Side-chain changes in a nanobody against the Miro domain of Arabidopsis Mitochondrial Rho GTPase 3

Target, the Miro domain of Mitochondrial Rho GTPase 3 from Arabidopsis thaliana: PKPIRIVVVGEKGSGKSSLIMAAARNTFHPNIPSLLPYTNLPSEFFPDRIPATVIDTSSRPEDKGKVVKEVRQADAIVLTFAFDRPETLDRLSKYWLPLFRQLEVRVPIIVAGYEVDNKEAYNHFSIEQITSALMKQYREVETSIQWSAQRLDQAKDVLYYAQKAVID

Starting nanobody, numbered sequentially along the chain: DVQLVESGGGLVQAGGSLRLSCAASGFTVSDYQMYWGRQAPGKGREWVSGIFGDSDITYYADSVKGRFTISRDNAKNTLYLQMNNLKPEDTALYYCARSNPESRAGVYWGQGTQVTVSS

The predicted pose of the binder on its target:
């Protein structure tokens, strides 16, 4: 079957490229490129055996048109934020979700929260605590999933749930 | 300079209510995610509630959900925490906080206001 197009969006510092690398390579790399090429995941990669193309996007303002084009062609959207960068969370409701409504996006949206496991991270709320009210307001969000460098299986779960939301 | 000044704490009986205020200066409260946190004696600091910048979307710790309400008044540049049905377990020093986009894990904290709930 045709690969599912999963488009990953979010602010600079929200962990877009890191998520893709963690999920695709089962490792975390601190020095990855700012924008990954299309990542083709074959059918064997998922329990459901449906292949996906994972599309990273640029956070630069001048690339907004390219991001909008990819969003319009997506089968599912992964919208990222980082727990240690509260501005990336704020932009979900300030910018990204309103933009998707303006564009009349009807595909499933998965919110992915990147948890940095270091001593400098301040305490923060769980993803369920943060996103429950957001998801009531934006019903197009199918679910929210936390992932971290310490739990790389969670990165695969993000992509799995995005794929699953398309086939269900 | 960023300043956060909390007020409205005090002694209250269990079941009572208090409203905390956080007067902000040096920035516009609607431009940032804002929070209330608290620290009980002998315990670590815990987050109580947050509010998204400019969207009025709010969220709460499970222990206070349904009893506390975070809000802001943009004209007064002030953040509020309405605390209802207070319990002795709510006794703590309460702080307001602002996100710090210049620091990966940092926040700006106020000095705190004491809330004491007697049984």
């Amino acid at each position: 079957p045709k690969p599912i197009r999963i488009v990953v969006v979010g602010e600079k510092g929200s962990g877009k490229s890191s998520l893709i690398m963690a999920a695709a390579r089962n490792t975390f790399h601190p020095n990855i490129p700012s924008l990954l090429p299309y990542t083709n995941l074959p059918s064997e990669f998922f329990p459901d055996r449906i292949p996906a193309t994972v599309i990273d996007t640029s956070s630069r303002p001048e690339d907004k048109g390219k991001v909008v084009k990819e969003v319009r062609q997506a089968d599912a959207i992964v919208l990222t934020f980082a727990f240690d960068r509260p501005e990336t969370l704020d932009r979900l409701s300030k910018y990204w979700l309103p933009l998707f409504r303006q564009l009349e996006v009807r595909v499933p949206i998965i919110v992915a929260g990147y948890e940095v496991d270091n001593k400098e991270a301040y305490n923060h709320f769980s993803i369920e605590q943060i996103t429950s009210a957001l998801m009531k307001q934006y019903r197009e969000v199918e679910t929210s999933i936390q992932w971290s460098a310490q739990r790389l299986d969670q990165a695969k779960d993000v992509l799995y749930y995005a794929q699953k939301a398309v086939i269900d | 300079d960023v300043q956060l000044v909390e007020s409205g704490g005090g002694l209250v009986q269990a079941g009572g209510s208090l409203r905390l205020s956080c007067a902000a200066s040096g920035f516009t409260v609607s431009d940032y995610q804002m929070y209330w946190g608290r620290q009980a004696p002998g315990k670590g600091r815990e987050w109580v509630s947050g509010i998204f910048g400019d969207s009025d979307i709010t969220y709460y710790a499970d222990s206070v959900k349904g009893r506390f309400t975070i809000s802001r008044d943009n004209a007064k540049n002030t953040l509020y925490l309405q605390m209802n049905n207070l319990k002795p377990e709510d006794t703590a020093l309460y702080y307001c906080a602002r996100s710090n986009p210049e620091s990966r894990a940092g926040v700006y904290w106020g000095q705190g206001t004491q809330v004491t709930v007697s049984s």

Every structure and outcome here is a computer prediction, and none has been measured in an experiment.

1. The mutant carrying S55→L and A105→W is far less likely to bind than the starting design, by the model. Originally, S55 in CDR2 hydrogen-bonds to target S93, and A105 in CDR3 rests against target E120. Leucine removes the hydroxyl and tryptophan adds much bulk, so either could be responsible, but the mutant cannot be placed reliably on the target. The starting design remains the incumbent, the best so far.

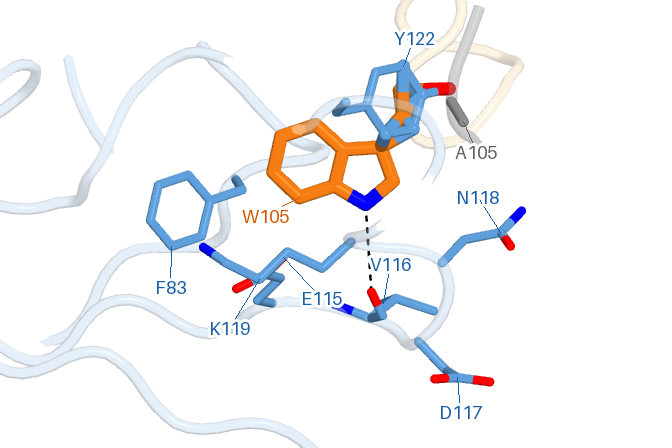
A105→W near target F83, N118 and Y122, with the old binder laid onto the new pose, the old side chain gray, the new one orange and target residues blue. Dashes in these pictures mark polar contacts in a single prediction; the text goes by what most predictions agree on, which may be fewer bonds.

2. With G53→S, D54→Q and A105→N, computed binding goes up sharply. Binder S53 keeps the backbone hydrogen bond to target D90 and adds one from its hydroxyl, while Q54 lies against target K94 as the aspartate did. N105 trades alanine's contact with target E120 for packing against target D84 and Y122, plus a backbone-to-backbone hydrogen bond with D84. Binder Q33 also meets target D90. The added hydrogen bonds plausibly help, though no single change can take the credit. All three enter the incumbent.

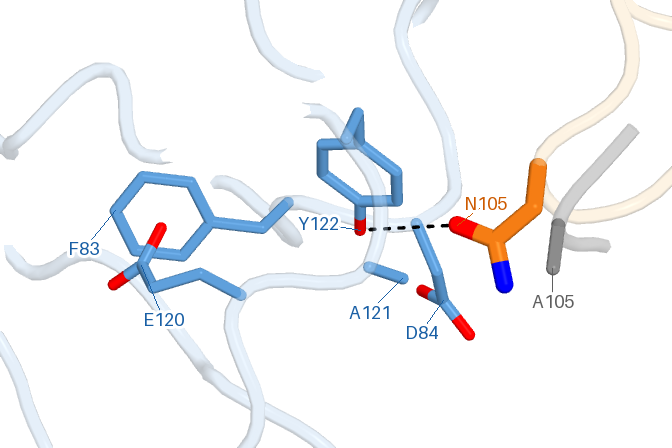
A105→N beside target D84, E120 and Y122.

3. The CDR1 pair S30→N and Q33→L is predicted to be slightly advantageous. Binder position 30 has no lasting target contact in either form. Q33 touches target P86 and D90 and hydrogen-bonds to the P86 backbone, whereas L33 lies against target L89 and D90. Elsewhere, the backbone of binder D31 gains a hydrogen bond to target K94 and binder Y35 reaches target F125, while binder W47 stops packing against target N123. A leucine-to-leucine contact may repay the lost polar bond, although the changes are not separated. Both are carried forward.

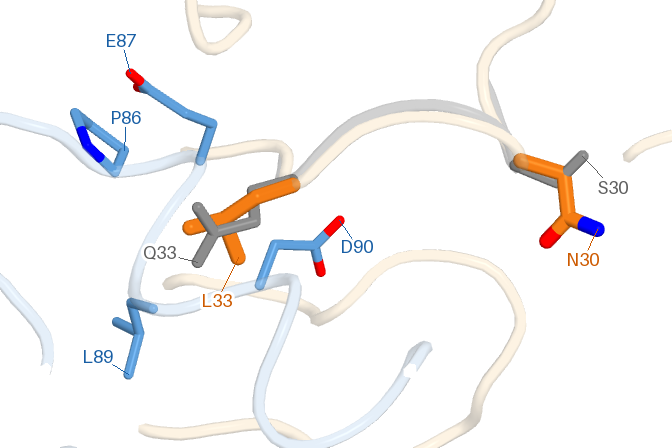
Q33→L and S30→N, with target P86, E87, L89 and D90.

4. N100→D, alone in CDR3, raises computed binding. Neither side chain makes a persistent contact with the target, and binder N105 even loses its backbone hydrogen bond with target D84. The gain belongs to this swap of an amide for a carboxylate, but the contacts do not explain it. D100 joins the incumbent.

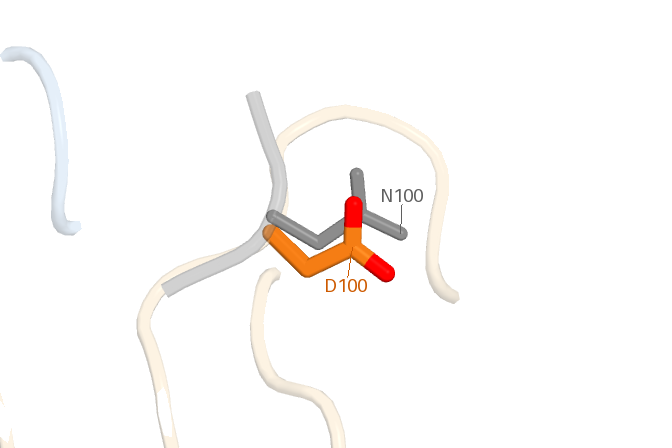
N100→D, with no target residue near enough to draw.

5. Computed binding goes down with Q54→N, S99→T and V107→Y. The shorter N54 loses a faint contact with target K94, T99 stays against target P86, and Y107 leans on that proline, which valine only grazed. Binder R45 gains contacts along target A121 to N123, but binder W47 loses its hydrogen bond to target N123 and its contact with target H124, and binder L33 leaves target L89. Extra bulk around the proline may shift the nanobody. The incumbent stays.

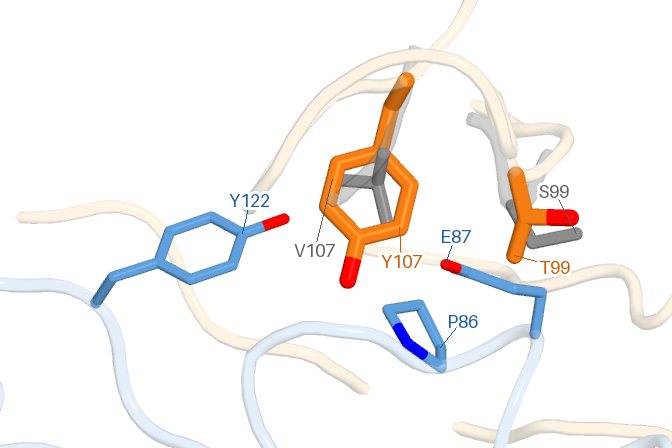
S99→T and V107→Y, with target P86, E87 and Y122.

6. Together, Y32→K, F52→N and P101→H are predicted to be severely damaging. In the incumbent, F52 lies across target L89, D90, S93 and L134, P101 meets target E87, and Y32 brushes target D90. The mutant has no dependable pose. Replacing so well-connected a ring with a small amide is a plausible cause, but the other changes may contribute. None is kept.

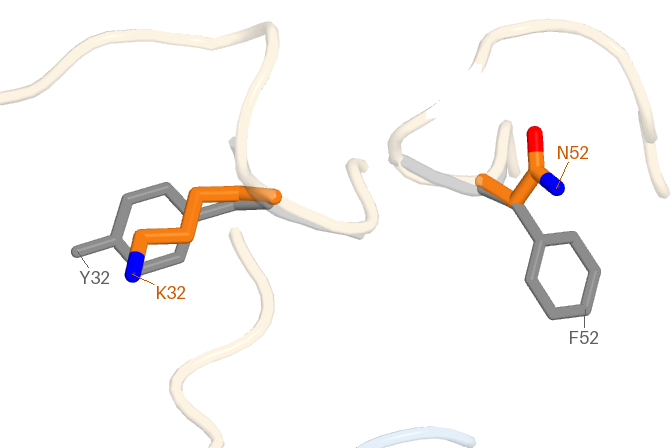
F52→N and Y32→K, with the old binder laid onto the new pose and no target residue close enough to draw.

7. Q54→E with D56→G leaves computed binding about where it was. E54 forms a salt bridge with target K94, which glutamine hardly reached, and binder position 56 stays off the target. Binder S55 gains a hydrogen bond to target S93, but binder D31 loses its bond to target K94 and binder I57 leaves target L134. These exchanges may cancel, and a surface salt bridge often yields little because both charges must shed water. The incumbent is retained.

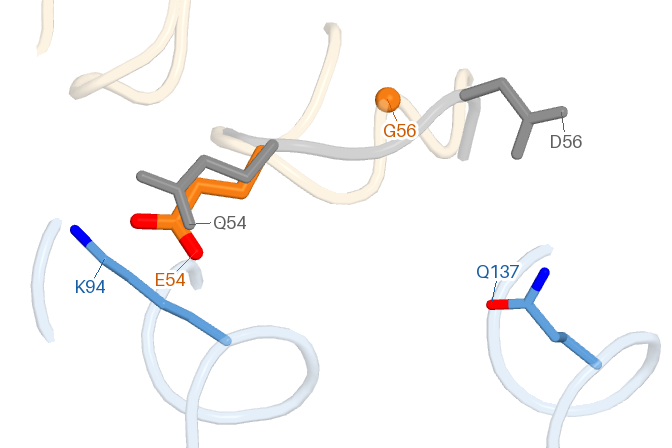
Q54→E and D56→G, with target K94 and Q137.

8. The combination Q54→N, S99→T and R104→K is predicted to be tolerated, with no net gain. N54 and K104 give up marginal contacts with target K94 and E120, respectively, and T99 still meets target P86. Binder W47 moves its hydrogen bond from the backbone of target N123 to that of Y122, while binder R45 and E46 engage target H124. Mutant 5 shares the first two changes, which casts suspicion on its V107→Y, though R104→K makes the comparison imperfect. Nothing is carried forward.

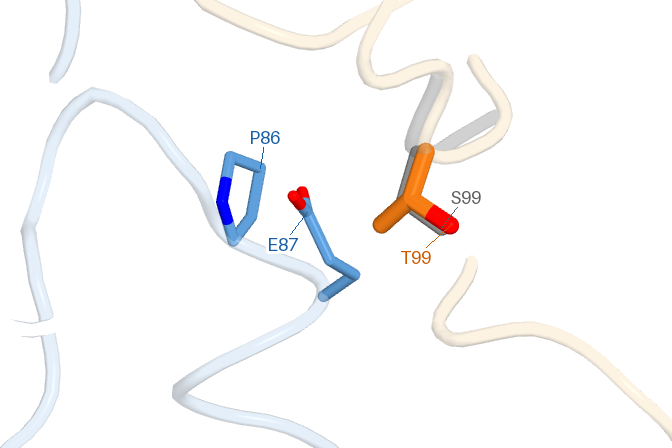
S99→T beside target P86 and E87.

9. The single change I57→S sends computed binding steeply down. Binder I57 sits against A133, L134 and Q137 on a target helix, and serine only skims them. Binder W47 also loses its hydrogen bond to target N123, and binder F52 and N105 part from target S93 and Y122, although binder Y59 gains target Q129. The likely lesson is that this helical patch needs a sizeable nonpolar side chain, whose loss loosens contacts elsewhere. The incumbent keeps I57.

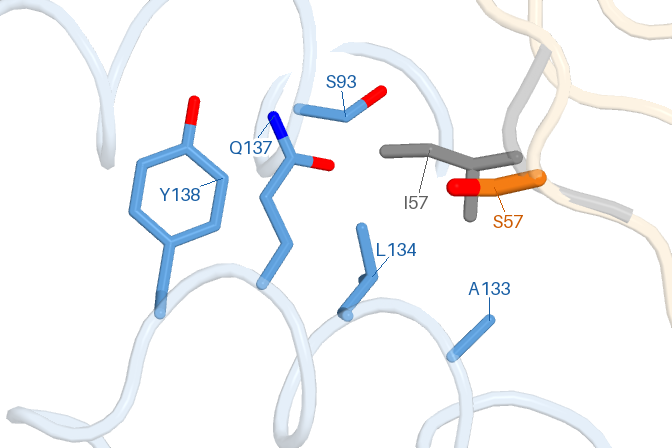
I57→S facing target A133, L134 and Q137.

10. By the model, E102→G with N105→D makes the nanobody less likely to bind. Binder position 102 has no stable contact before or after, while D105 loses asparagine's packing against target Y122. Binder Y35 leaves target P86, and new contacts from binder R45, W47 and Y59 do not compensate. A carboxylate may be unwelcome near target D84 and E120, or glycine may make CDR3 too flexible. Both changes are dropped.

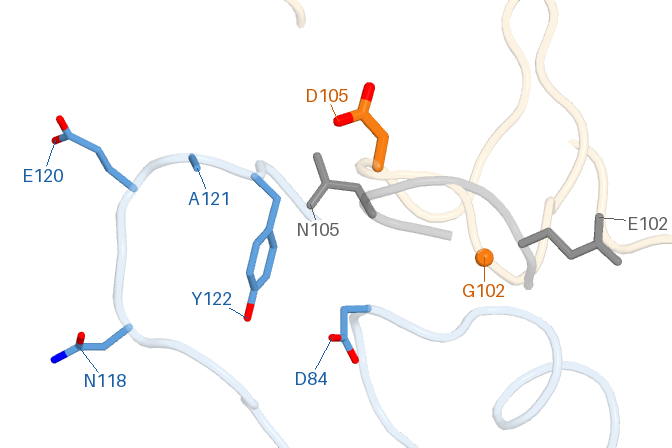
N105→D and E102→G, with target D84, E120 and Y122.

11. R104→H is predicted to be neutral. Histidine, like arginine, only grazes target E120. Binder R45, E46 and W47 gain contacts with target N123 and H124, while binder I57 and N105 lose theirs with target L134 and Y122. A full positive charge at this peripheral position appears dispensable, and the incumbent stands.

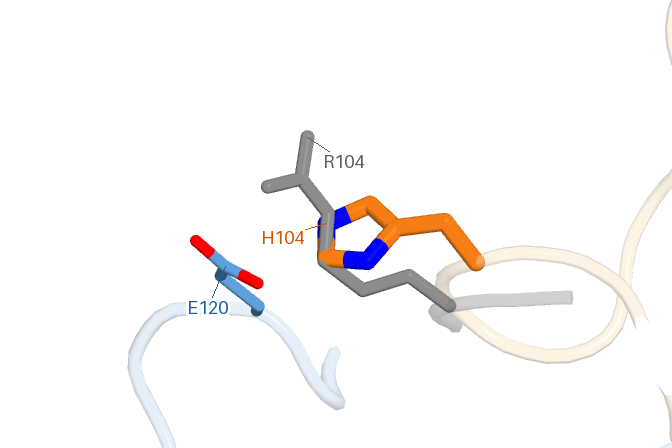
R104→H near target E120.

12. Computed binding holds level with E102→Y. Neither glutamate nor tyrosine settles against the target, which probably explains why such different side chains are interchangeable. Binder N105 shifts from target Y122 to E120, binder R45 picks up that tyrosine, and binder D31 loses its bond to target K94. The change is not adopted.

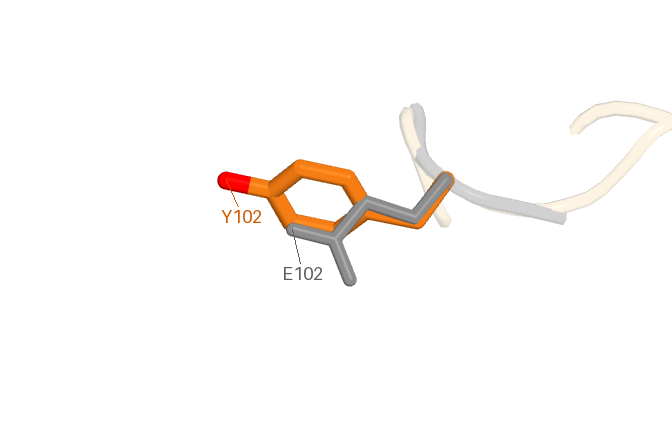
E102→Y, with no target residue within drawing distance.

13. The mutant with L33→K, F52→M and S99→F is much less likely to bind, by the model. The original residues together cover target P86, L89, D90, S93 and L134, and no trustworthy placement emerges for their replacements. A charge in a largely nonpolar contact, the loss of a flat ring, or crowding at the proline could each be harmful. Binder F52 is also replaced in mutant 6, but never alone. The incumbent is unchanged.

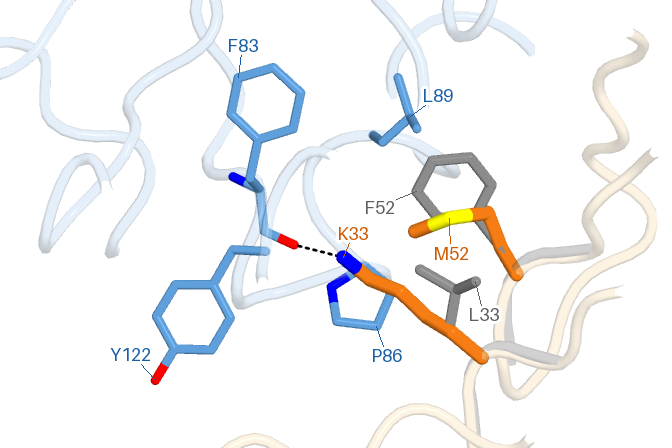
F52→M and L33→K, with the old binder laid onto the new pose near target F83, P86, L89 and Y122.

14. Pairing I57→T with P101→T causes a large fall in computed binding. T57 still meets target A133 and L134 and now hydrogen-bonds to target Q137, while T101 scarcely reaches target E87. Binder S53 and S55 gain hydrogen bonds, but binder D31, Y35 and W47 lose contacts with target K94, P86 and H124, respectively. Read with mutant 9, this suggests that a hydroxyl cannot replace isoleucine's nonpolar bulk, though losing proline's rigidity may also matter. Neither change is kept.

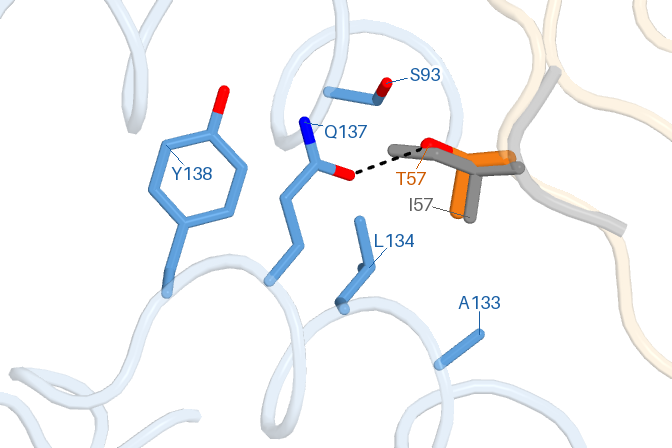
I57→T facing target A133, L134 and Q137.

15. Q54→N plus G106→P is predicted to be damaging. N54 loses the light touch on target K94, and P106 loses glycine's glancing contacts with target D84 and P86. Binder D31 and Y35 let go of target K94 and P86, although binder R45, W47 and R104 gain contacts. Since Q54→N is tolerated within mutant 8, proline's restriction of the CDR3 backbone is the likelier cause, but it is not isolated. The incumbent remains.

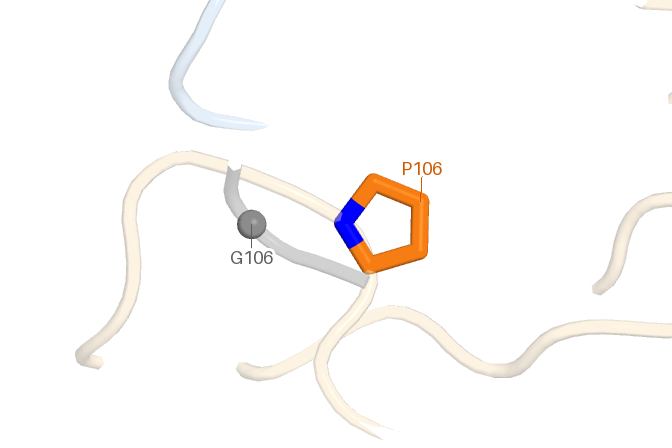
G106→P, with the old binder laid onto the new pose and no target residue near enough to show.

16. Combining Q54→E, D56→G and E102→Y makes little difference to computed binding. E54 again forms a salt bridge with target K94, and G56 and Y102 have no lasting partners. Binder R45 and E46 gain contacts at target Y122 and N123, while binder W47 loses its hold on target N123 and H124 and binder L33 leaves target L89. The neutral changes of mutants 7 and 12 thus stay neutral together, and they are not adopted.

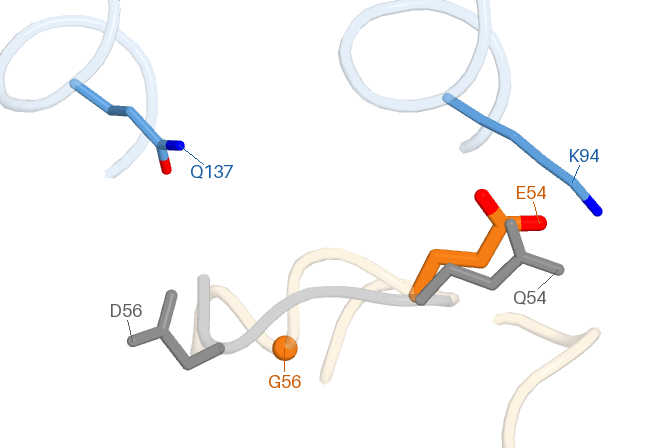
Q54→E and D56→G, shown with target K94 and Q137.

The best design overall is mutant 4, which carries S30→N, Q33→L, G53→S, D54→Q, N100→D and A105→N. Its computed binding is far above that of the start, and its interface is predicted with confidence.

Final nanobody: DVQLVESGGGLVQAGGSLRLSCAASGFTVNDYLMYWGRQAPGKGREWVSGIFSQSDITYYADSVKGRFTISRDNAKNTLYLQMNNLKPEDTALYYCARSDPESRNGVYWGQGTQVTVSS

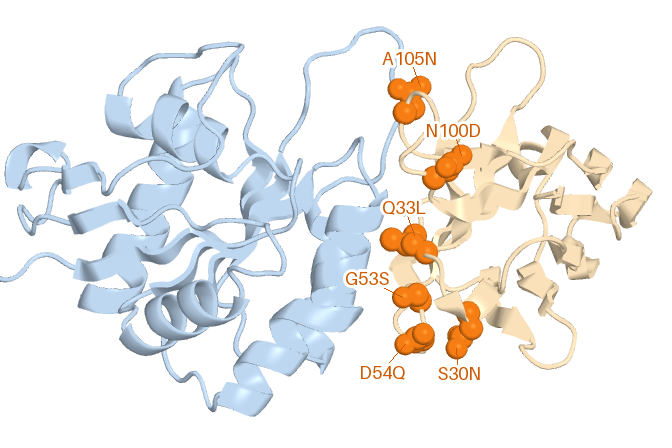
The whole final complex, with the target pale blue, the binder pale orange and side chains that differ from the start as orange spheres.

Against this target, the predictions favor a nonpolar core on the helices. The clearest case is binder I57, whose branched hydrocarbon side chain covers target A133, L134 and Q137. The binder's aromatic F52 and aliphatic L33 share target L89 and D90, though neither is tested alone. Binder aromatics Y35, W47 and Y59 gather around target F125 and are never varied, so their importance rests on the modelled structure.

Around that core, the predictions favor small, neutral polar residues, introduced together: S53 bonding to target D90 and N105 against target Y122. They also favor aspartate at binder position 100, for no reason visible in the contacts. Binder positions 54, 56, 102 and 104 accept some variety, and a salt bridge to target K94 brings no evident gain.

The predictions argue against a small polar residue at binder position 57. Less certainly, because the changes come in groups, they disfavor replacing F52 or P101, putting tryptophan or aspartate at 105 or proline at 106, and crowding target P86 with large rings.